# Nanobody mutations against a Sulfoacidibacillus Toprim domain protein

The target is a Toprim domain-containing protein from Sulfoacidibacillus, possibly a single domain of it.

Target sequence: MHSVIIVEGKHDKERLSPLVNAETVILCTYGIPTHDHLMELKTTIGDAQVYIFTDHDRAGRRIRGILNEEFPDAVHLHTKAEYGGVENTPLVYLTHILERYELLAETNERHM

Starting nanobody: QVQLQESGGGLVQAGGSLRLSCAASGTLTSSSVMGWYRQAPGKEREFVATILPSGITLYADSVKGRFTISRDNAKNTVYLQMNSLKPEDTAVYYCAVLVIDPDEPDYWGQGTQVTVSS

Here is the predicted structure of the unmutated complex.
Amino acid sequence: MHSVIIVEGKHDKERLSPLVNAETVILCTYGIPTHDHLMELKTTIGDAQVYIFTDHDRAGRRIRGILNEEFPDAVHLHTKAEYGGVENTPLVYLTHILERYELLAETNERHM
Amino acid sequence: QVQLQESGGGLVQAGGSLRLSCAASGTLTSSSVMGWYRQAPGKEREFVATILPSGITLYADSVKGRFTISRDNAKNTVYLQMNSLKPEDTAVYYCAVLVIDPDEPDYWGQGTQVTVSS
Repeated sequence: MHSVIIVEGKHDKERLSPLVNAETVILCTYGIPTHDHLMELKTTIGDAQVYIFTDHDRAGRRIRGILNEEFPDAVHLHTKAEYGGVENTPLVYLTHILERYELLAETNERHM
Repeated sequence: QVQLQESGGGLVQAGGSLRLSCAASGTLTSSSVMGWYRQAPGKEREFVATILPSGITLYADSVKGRFTISRDNAKNTVYLQMNSLKPEDTAVYYCAVLVIDPDEPDYWGQGTQVTVSS
């Protein structure tokens, strides 16, 4: 079984990529997804477990709402507004949330 | 609400050791992770060490092999054993709790001074 984390942009993906296990794929919306992009995401995702991890700001909440309509069983992961987006979230925080959902890479020793 | 109390700081000669303690008052959940940070004069605060609820430990490269973090869950307390101390370890050491809940703040202690003399 594998999991999909949906983030907003490439920098969010770059932040998470070294932390996630081999069974986890990270997909980007690249802003507000079009209908065609949503259909492509649904096809790519199939029956994988979806995790929505967008920023804690107006744009991120809007994108999360759109994704929640398409993936109503998705798990919602949250950063904090003071961190300045997923891409700037402290590695300790990211490591903890990913470990909690069994998304963390097995050999992930972090030196920050 | 969580309150953090650090202790164990002080003056020590280079090569020496100190053990810091941080006791949390209030209720900690599995969404909370305790750790240590430090700030030297004129520098930004930096991460030192953390221990996750799972027992996974993380260390800054500058302290790996010299510092050891441990936890006593019954007391909601984390410890930082600092060995082979160097003058560059001189800083105020802060205990912190990061909470993976966007509606809860992170919590910070008042800090404890560690001074390493040559």

The site centres on a target helix running through Val92, Tyr93, His96, Glu99 and Arg100, flanked by Lys80, Glu82, Tyr83 and the C-terminal tail. Nanobody numbering is sequential. All structures and binding effects here are computed, not measured.

## Trial 1: tyrosine in place of Asp106

Should tyrosine replace Asp106 in CDR3, recognition of the target is predicted to deteriorate sharply. The aspartate forms a salt bridge with target Lys80 and a hydrogen bond with Tyr83, close to Glu82. The variant cannot be placed reliably, so its contacts are unknown.

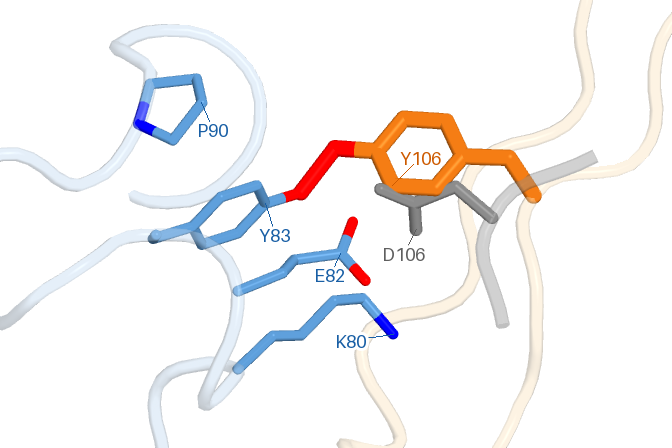
Tyrosine in place of Asp106 near target Lys80, Glu82 and Tyr83, with the old side chain gray, the new orange and target residues blue. In every panel, a dashed line is a polar contact in that particular model; the text goes by what most predictions agree on, which may be fewer bonds.

## Trial 2: arginine in place of Ser31, histidine in place of Pro53

Once Arg31 and His53 are adopted, the nanobody is predicted to bind more tightly, and this variant becomes the incumbent, the best design so far. In CDR1, Arg31 keeps the backbone hydrogen bond to target His96 despite approaching the like charge of Arg100. In CDR2, His53 gives up proline's packing against target His96, while the binder's Ser54 gains a backbone hydrogen bond to target Glu99. Neither mutation can be credited alone.

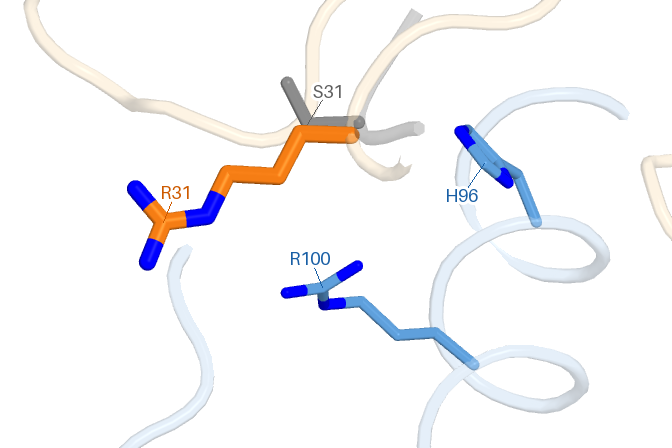
Arginine in place of Ser31, with target His96 and Arg100.

## Trial 3: tyrosine in place of Leu58, asparagine in place of Asp101

Of the incumbent and the Tyr58/Asn101 variant, the better predicted binder is by far the incumbent. Leu58 rests against target Thr95 and Arg110, whereas Asp101 only grazes target Lys80 and Tyr93. No dependable complex emerges to explain the loss.

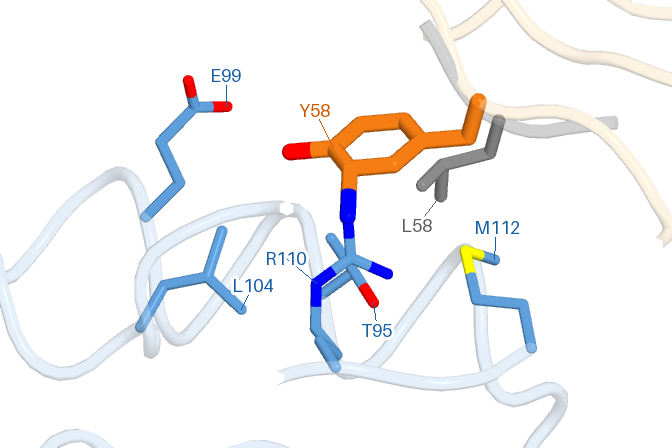
Tyrosine in place of Leu58, with target Thr95, Arg110 and Met112.

## Trial 4: phenylalanine in place of both Leu58 and Leu98

The predicted effect of Phe58 and Phe98 on binding is strongly negative. Position 58 keeps target Thr95 but loses Arg110, and position 98 keeps target Val92 but loses Tyr93. Ser54's backbone bond to target Glu99 also goes. One or both rings may fit less well than branched leucine.

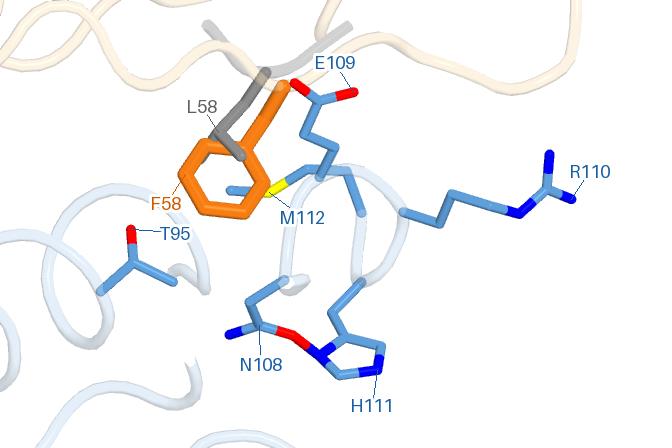
Phenylalanine in place of Leu58, with target Thr95 and Arg110.

## Trial 5: tyrosine in place of Arg31, histidine in place of Ile56

Should Tyr31 and His56 be introduced, modelled recognition will deteriorate greatly. Arg31 has a backbone bond to target His96, and Ile56 skims target Leu104 and Thr107. The variant's placement is too uncertain to reveal a cause.

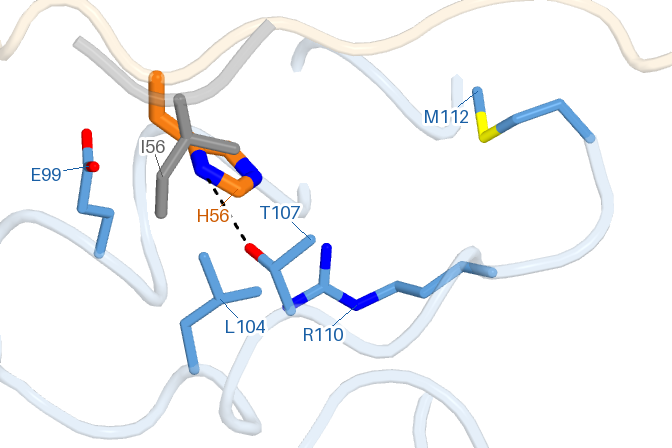
Histidine in place of Ile56, with target Leu104 and Thr107.

## Trial 6: isoleucine in place of Ser32, valine in place of Ile100

Once it carries Ile32 and Val100, the nanobody is expected to bind much more loosely. Position 32 loses its faint touch on target His96. In CDR3, Ile100 spans target His96, Ile97 and Arg100, but the shorter valine reaches only His96. Hydrogen bonds from the binder's Ser30 and Arg31 also vanish, suggesting a wider disturbance along the helix.

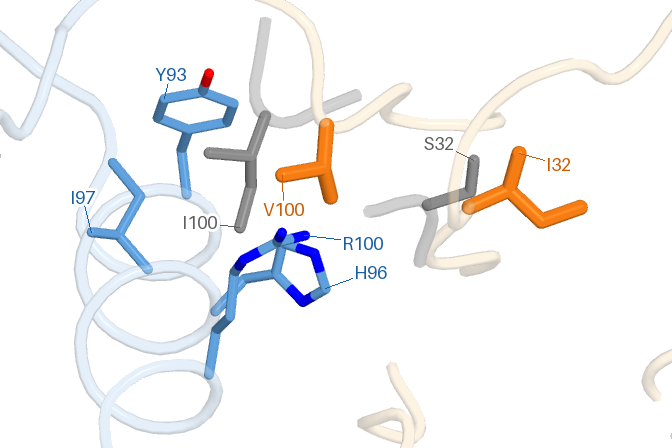
Valine in place of Ile100 and isoleucine in place of Ser32, with target His96, Ile97 and Arg100.

## Trial 7: proline in place of Ser54

Between the incumbent and the Pro54 variant, the better modelled binder is the incumbent. Serine engages target Glu99 through both side-chain and backbone hydrogen bonds. Proline has neither hydroxyl nor amide hydrogen and makes no lasting contact, which probably explains the decline. The binder's Ser30 and Arg31 lose their hydrogen bonds too.

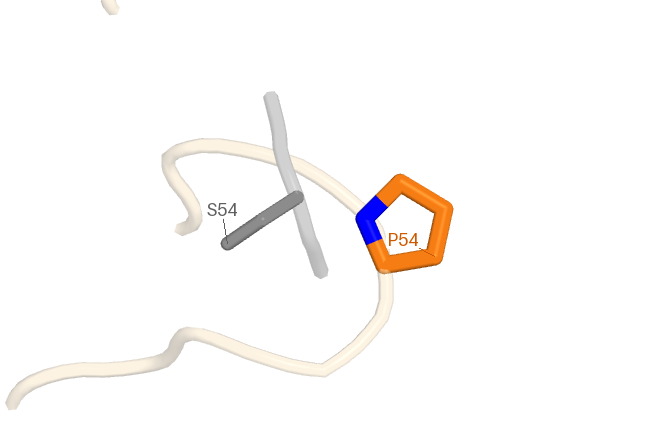
Proline in place of Ser54, with the old binder laid onto the new pose.

## Trial 8: valine in place of Ile100, asparagine in place of Glu104

The computed effect of Val100 with Asn104 is strongly negative. Valine trades target Arg100 for Tyr93 while retaining His96 and Ile97, and asparagine preserves the backbone bond to target Lys80. These modest shifts do not explain so large a drop.

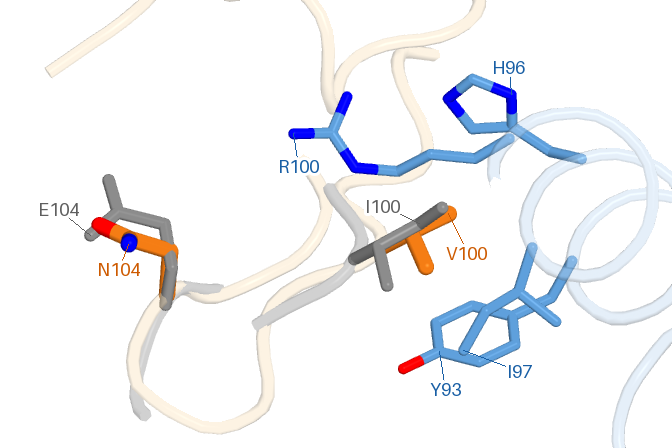
Valine in place of Ile100 and asparagine in place of Glu104, with target Tyr93, His96, Ile97 and Arg100.

## Trial 9: leucine in place of Arg31

Should leucine replace Arg31, predicted recognition will continue essentially unaltered. The backbone bond to target His96 persists, and packing against target Arg100 replaces the meeting of like charges. That repulsion apparently costs little, and Arg31 stays.

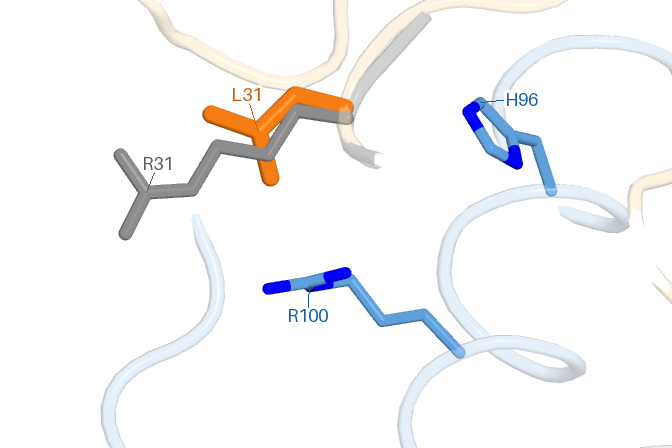
Leucine in place of Arg31, with target His96 and Arg100.

## Trial 10: asparagine in place of Asp106

Once Asn106 is adopted, the nanobody binds more tightly in the prediction, and the mutation joins the incumbent. The neutral amide keeps the hydrogen bond to target Tyr83, shedding both the salt bridge with Lys80 and the repulsion from Glu82. The binder's Val99 and Asp101 gain backbone bonds to target Tyr93 and Lys80, respectively. These gains and the relieved repulsion plausibly outweigh the lost bridge.

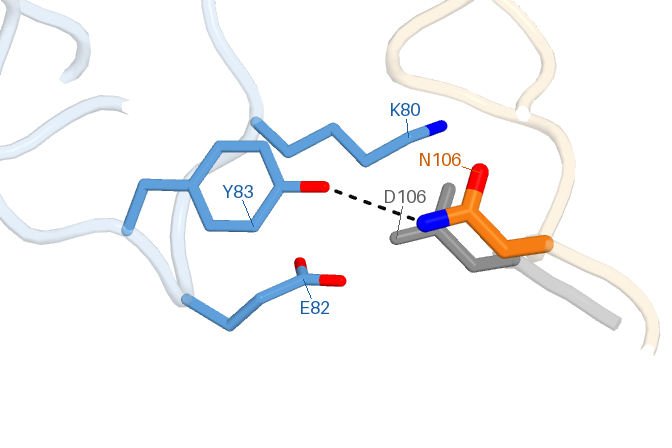
Asparagine in place of Asp106, with target Lys80, Glu82 and Tyr83.

## Trial 11: asparagine in place of His53, leucine in place of Tyr59

Of the incumbent and the Asn53/Leu59 variant, neither is predicted to bind better, so the incumbent stands. Position 53 keeps its backbone bond to target Glu99. Position 59 still lies against target Glu109 and His111 and pairs with the backbone of Arg110 and Met112. Reliance on main-chain bonds may explain this tolerance.

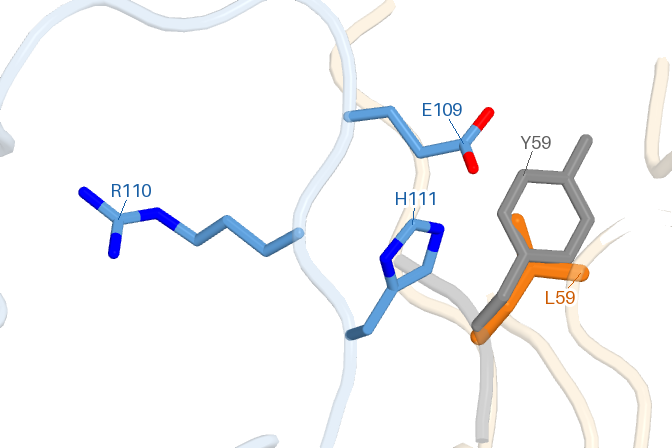
Leucine in place of Tyr59, with target Glu109, Arg110 and His111.

## Trial 12: glycine in place of Ser32

The modelled effect of Gly32 on binding is neutral. Either residue merely brushes target His96, so the hydroxyl seems to contribute little. Ser32 is retained.

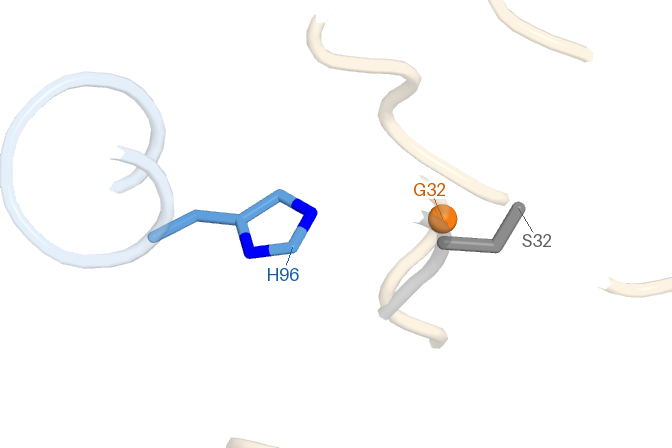
Glycine in place of Ser32, with target His96.

## Trial 13: tyrosine in place of Asn106

Should tyrosine replace Asn106, recognition is expected to deteriorate severely. The hydrogen bond to target Tyr83 survives and the binder's Leu52 gains packing, but Thr57 and Val99 lose backbone bonds to target Asn108 and Tyr93. Together with trial 1, this suggests the ring is too bulky here.

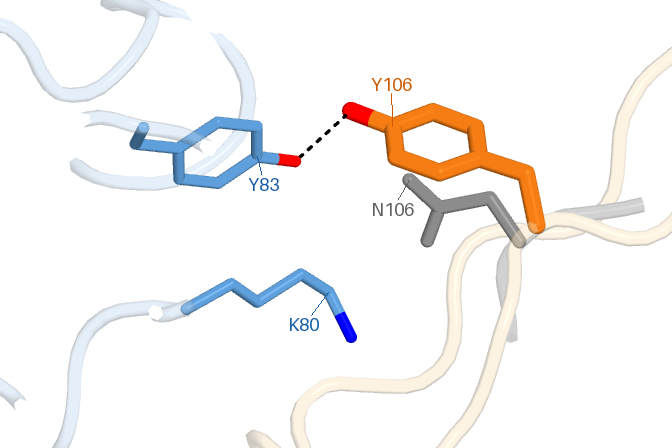
Tyrosine in place of Asn106, with target Lys80 and Tyr83.

## Trial 14: glutamine in place of Leu58, tryptophan in place of Ile100

Once Gln58 and Trp100 are installed, predicted binding is far looser, with no trustworthy pose. Leu58 covers target Val92, Thr95, Arg110 and Met112, while Ile100 nestles among target Tyr93, His96, Ile97 and Arg100. Added polarity at the first or bulk at the second could spoil that packing.

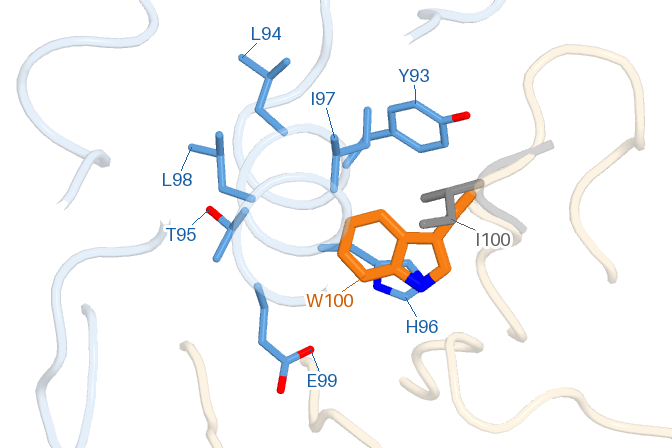
Tryptophan in place of Ile100, laid onto the earlier design's pose, with target Tyr93, His96 and Ile97.

## Trial 15: leucine in place of Val33

Of the incumbent and the Leu33 variant, the better computed binder is the variant, which is carried forward. Both side chains lean on target His96. The binder's Leu52 gains target Thr95, though several other CDR2 contacts lapse. Leucine's longer reach may improve the fit, but the contacts do not settle it.

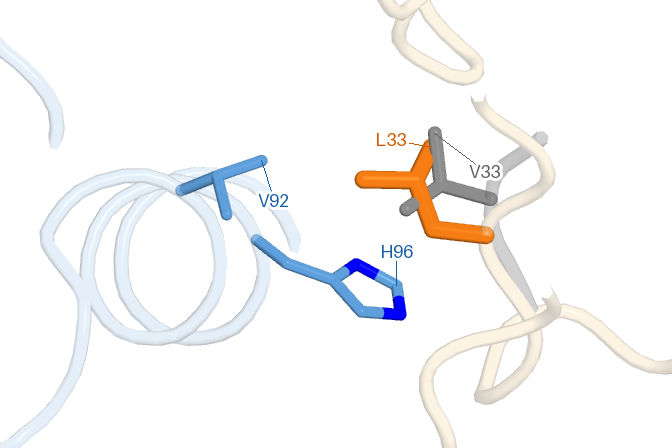
Leucine in place of Val33, with target Val92 and His96.

## Trial 16: serine in place of Arg31, glutamate in place of Leu33

The predicted effect of Ser31 with Glu33 is strongly negative, and the variant finds no reliable placement. Serine may forfeit arginine's packing against target Arg100, and a carboxylate may be costly to bury where leucine meets target His96. The two possibilities cannot be separated.

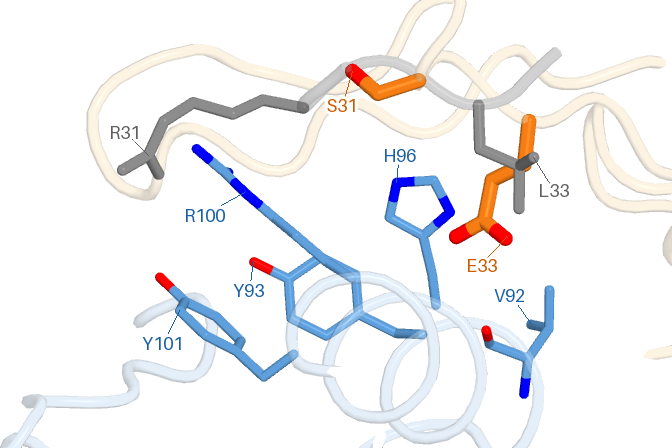
Glutamate in place of Leu33 and serine in place of Arg31, with target Val92, His96 and Arg100.

## Trial 17: tyrosine in place of Leu33

Should tyrosine replace Leu33, computed recognition will deteriorate. The ring still contacts target His96 and adds hydrogen bonds to its backbone and to Glu99. However, Arg31 loses its bond to target His96, Leu98 leaves target Val92, and Pro102 leaves target His56. Accommodating the ring may cost more than its new bonds return.

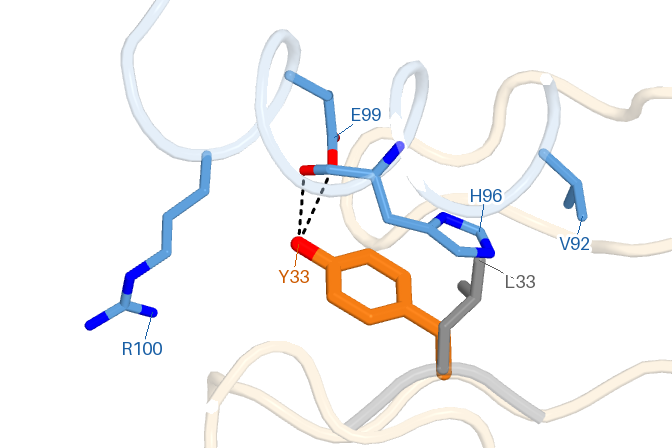
Tyrosine in place of Leu33, with target His96 and Glu99.

## Trial 18: threonine in place of Pro102

Once Thr102 is introduced, the nanobody is predicted to bind far more loosely. Proline's packing against target His56 and His78 gives way to a backbone bond to Lys80. The binder's Asp101 switches partners, and Val99 loses its bond to target Tyr93. Proline's rigid ring may both supply packing and shape CDR3.

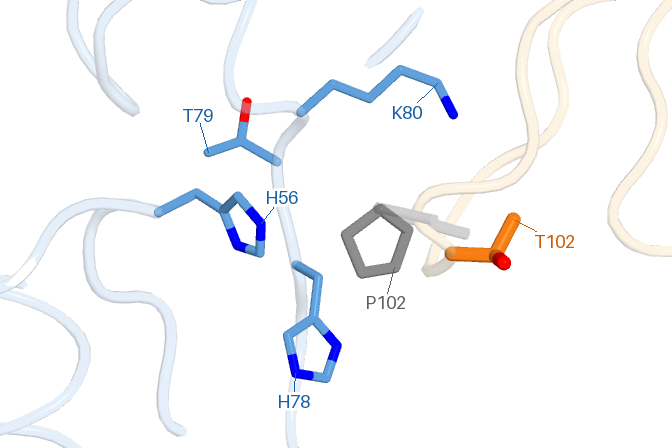
Threonine in place of Pro102, with target His56, His78 and Lys80.

## The final design

The best design carries Arg31, Leu33, His53 and Asn106. It is predicted to bind far better than the start, with a confidently modelled interface.

Final sequence: QVQLQESGGGLVQAGGSLRLSCAASGTLTSRSLMGWYRQAPGKEREFVATILHSGITLYADSVKGRFTISRDNAKNTVYLQMNSLKPEDTAVYYCAVLVIDPDEPNYWGQGTQVTVSS

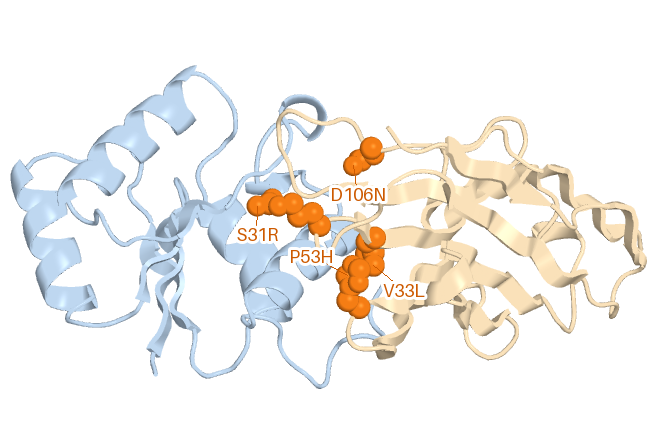
The final complex, with the target pale blue, the binder pale orange and side chains that differ from the start as orange spheres.

## What this target wants from a binder

The predictions favor aliphatic side chains against the target helix around Val92 and His96: leucine at binder position 33 and probably Leu58, Leu98 and Ile100, although those three are changed only in paired mutations. They also favor the binder's Ser54 for hydrogen bonding to target Glu99, Pro102 against target His56 and His78, and a compact, neutral amide at 106 beside target Glu82 and Tyr83.

Binder positions 31, 32, 53 and 59 tolerate some variation. The predictions disfavor tyrosine at 33 or 106, proline at 54 and threonine at 102, and they caution against adding hydrogen bonds at the expense of existing packing.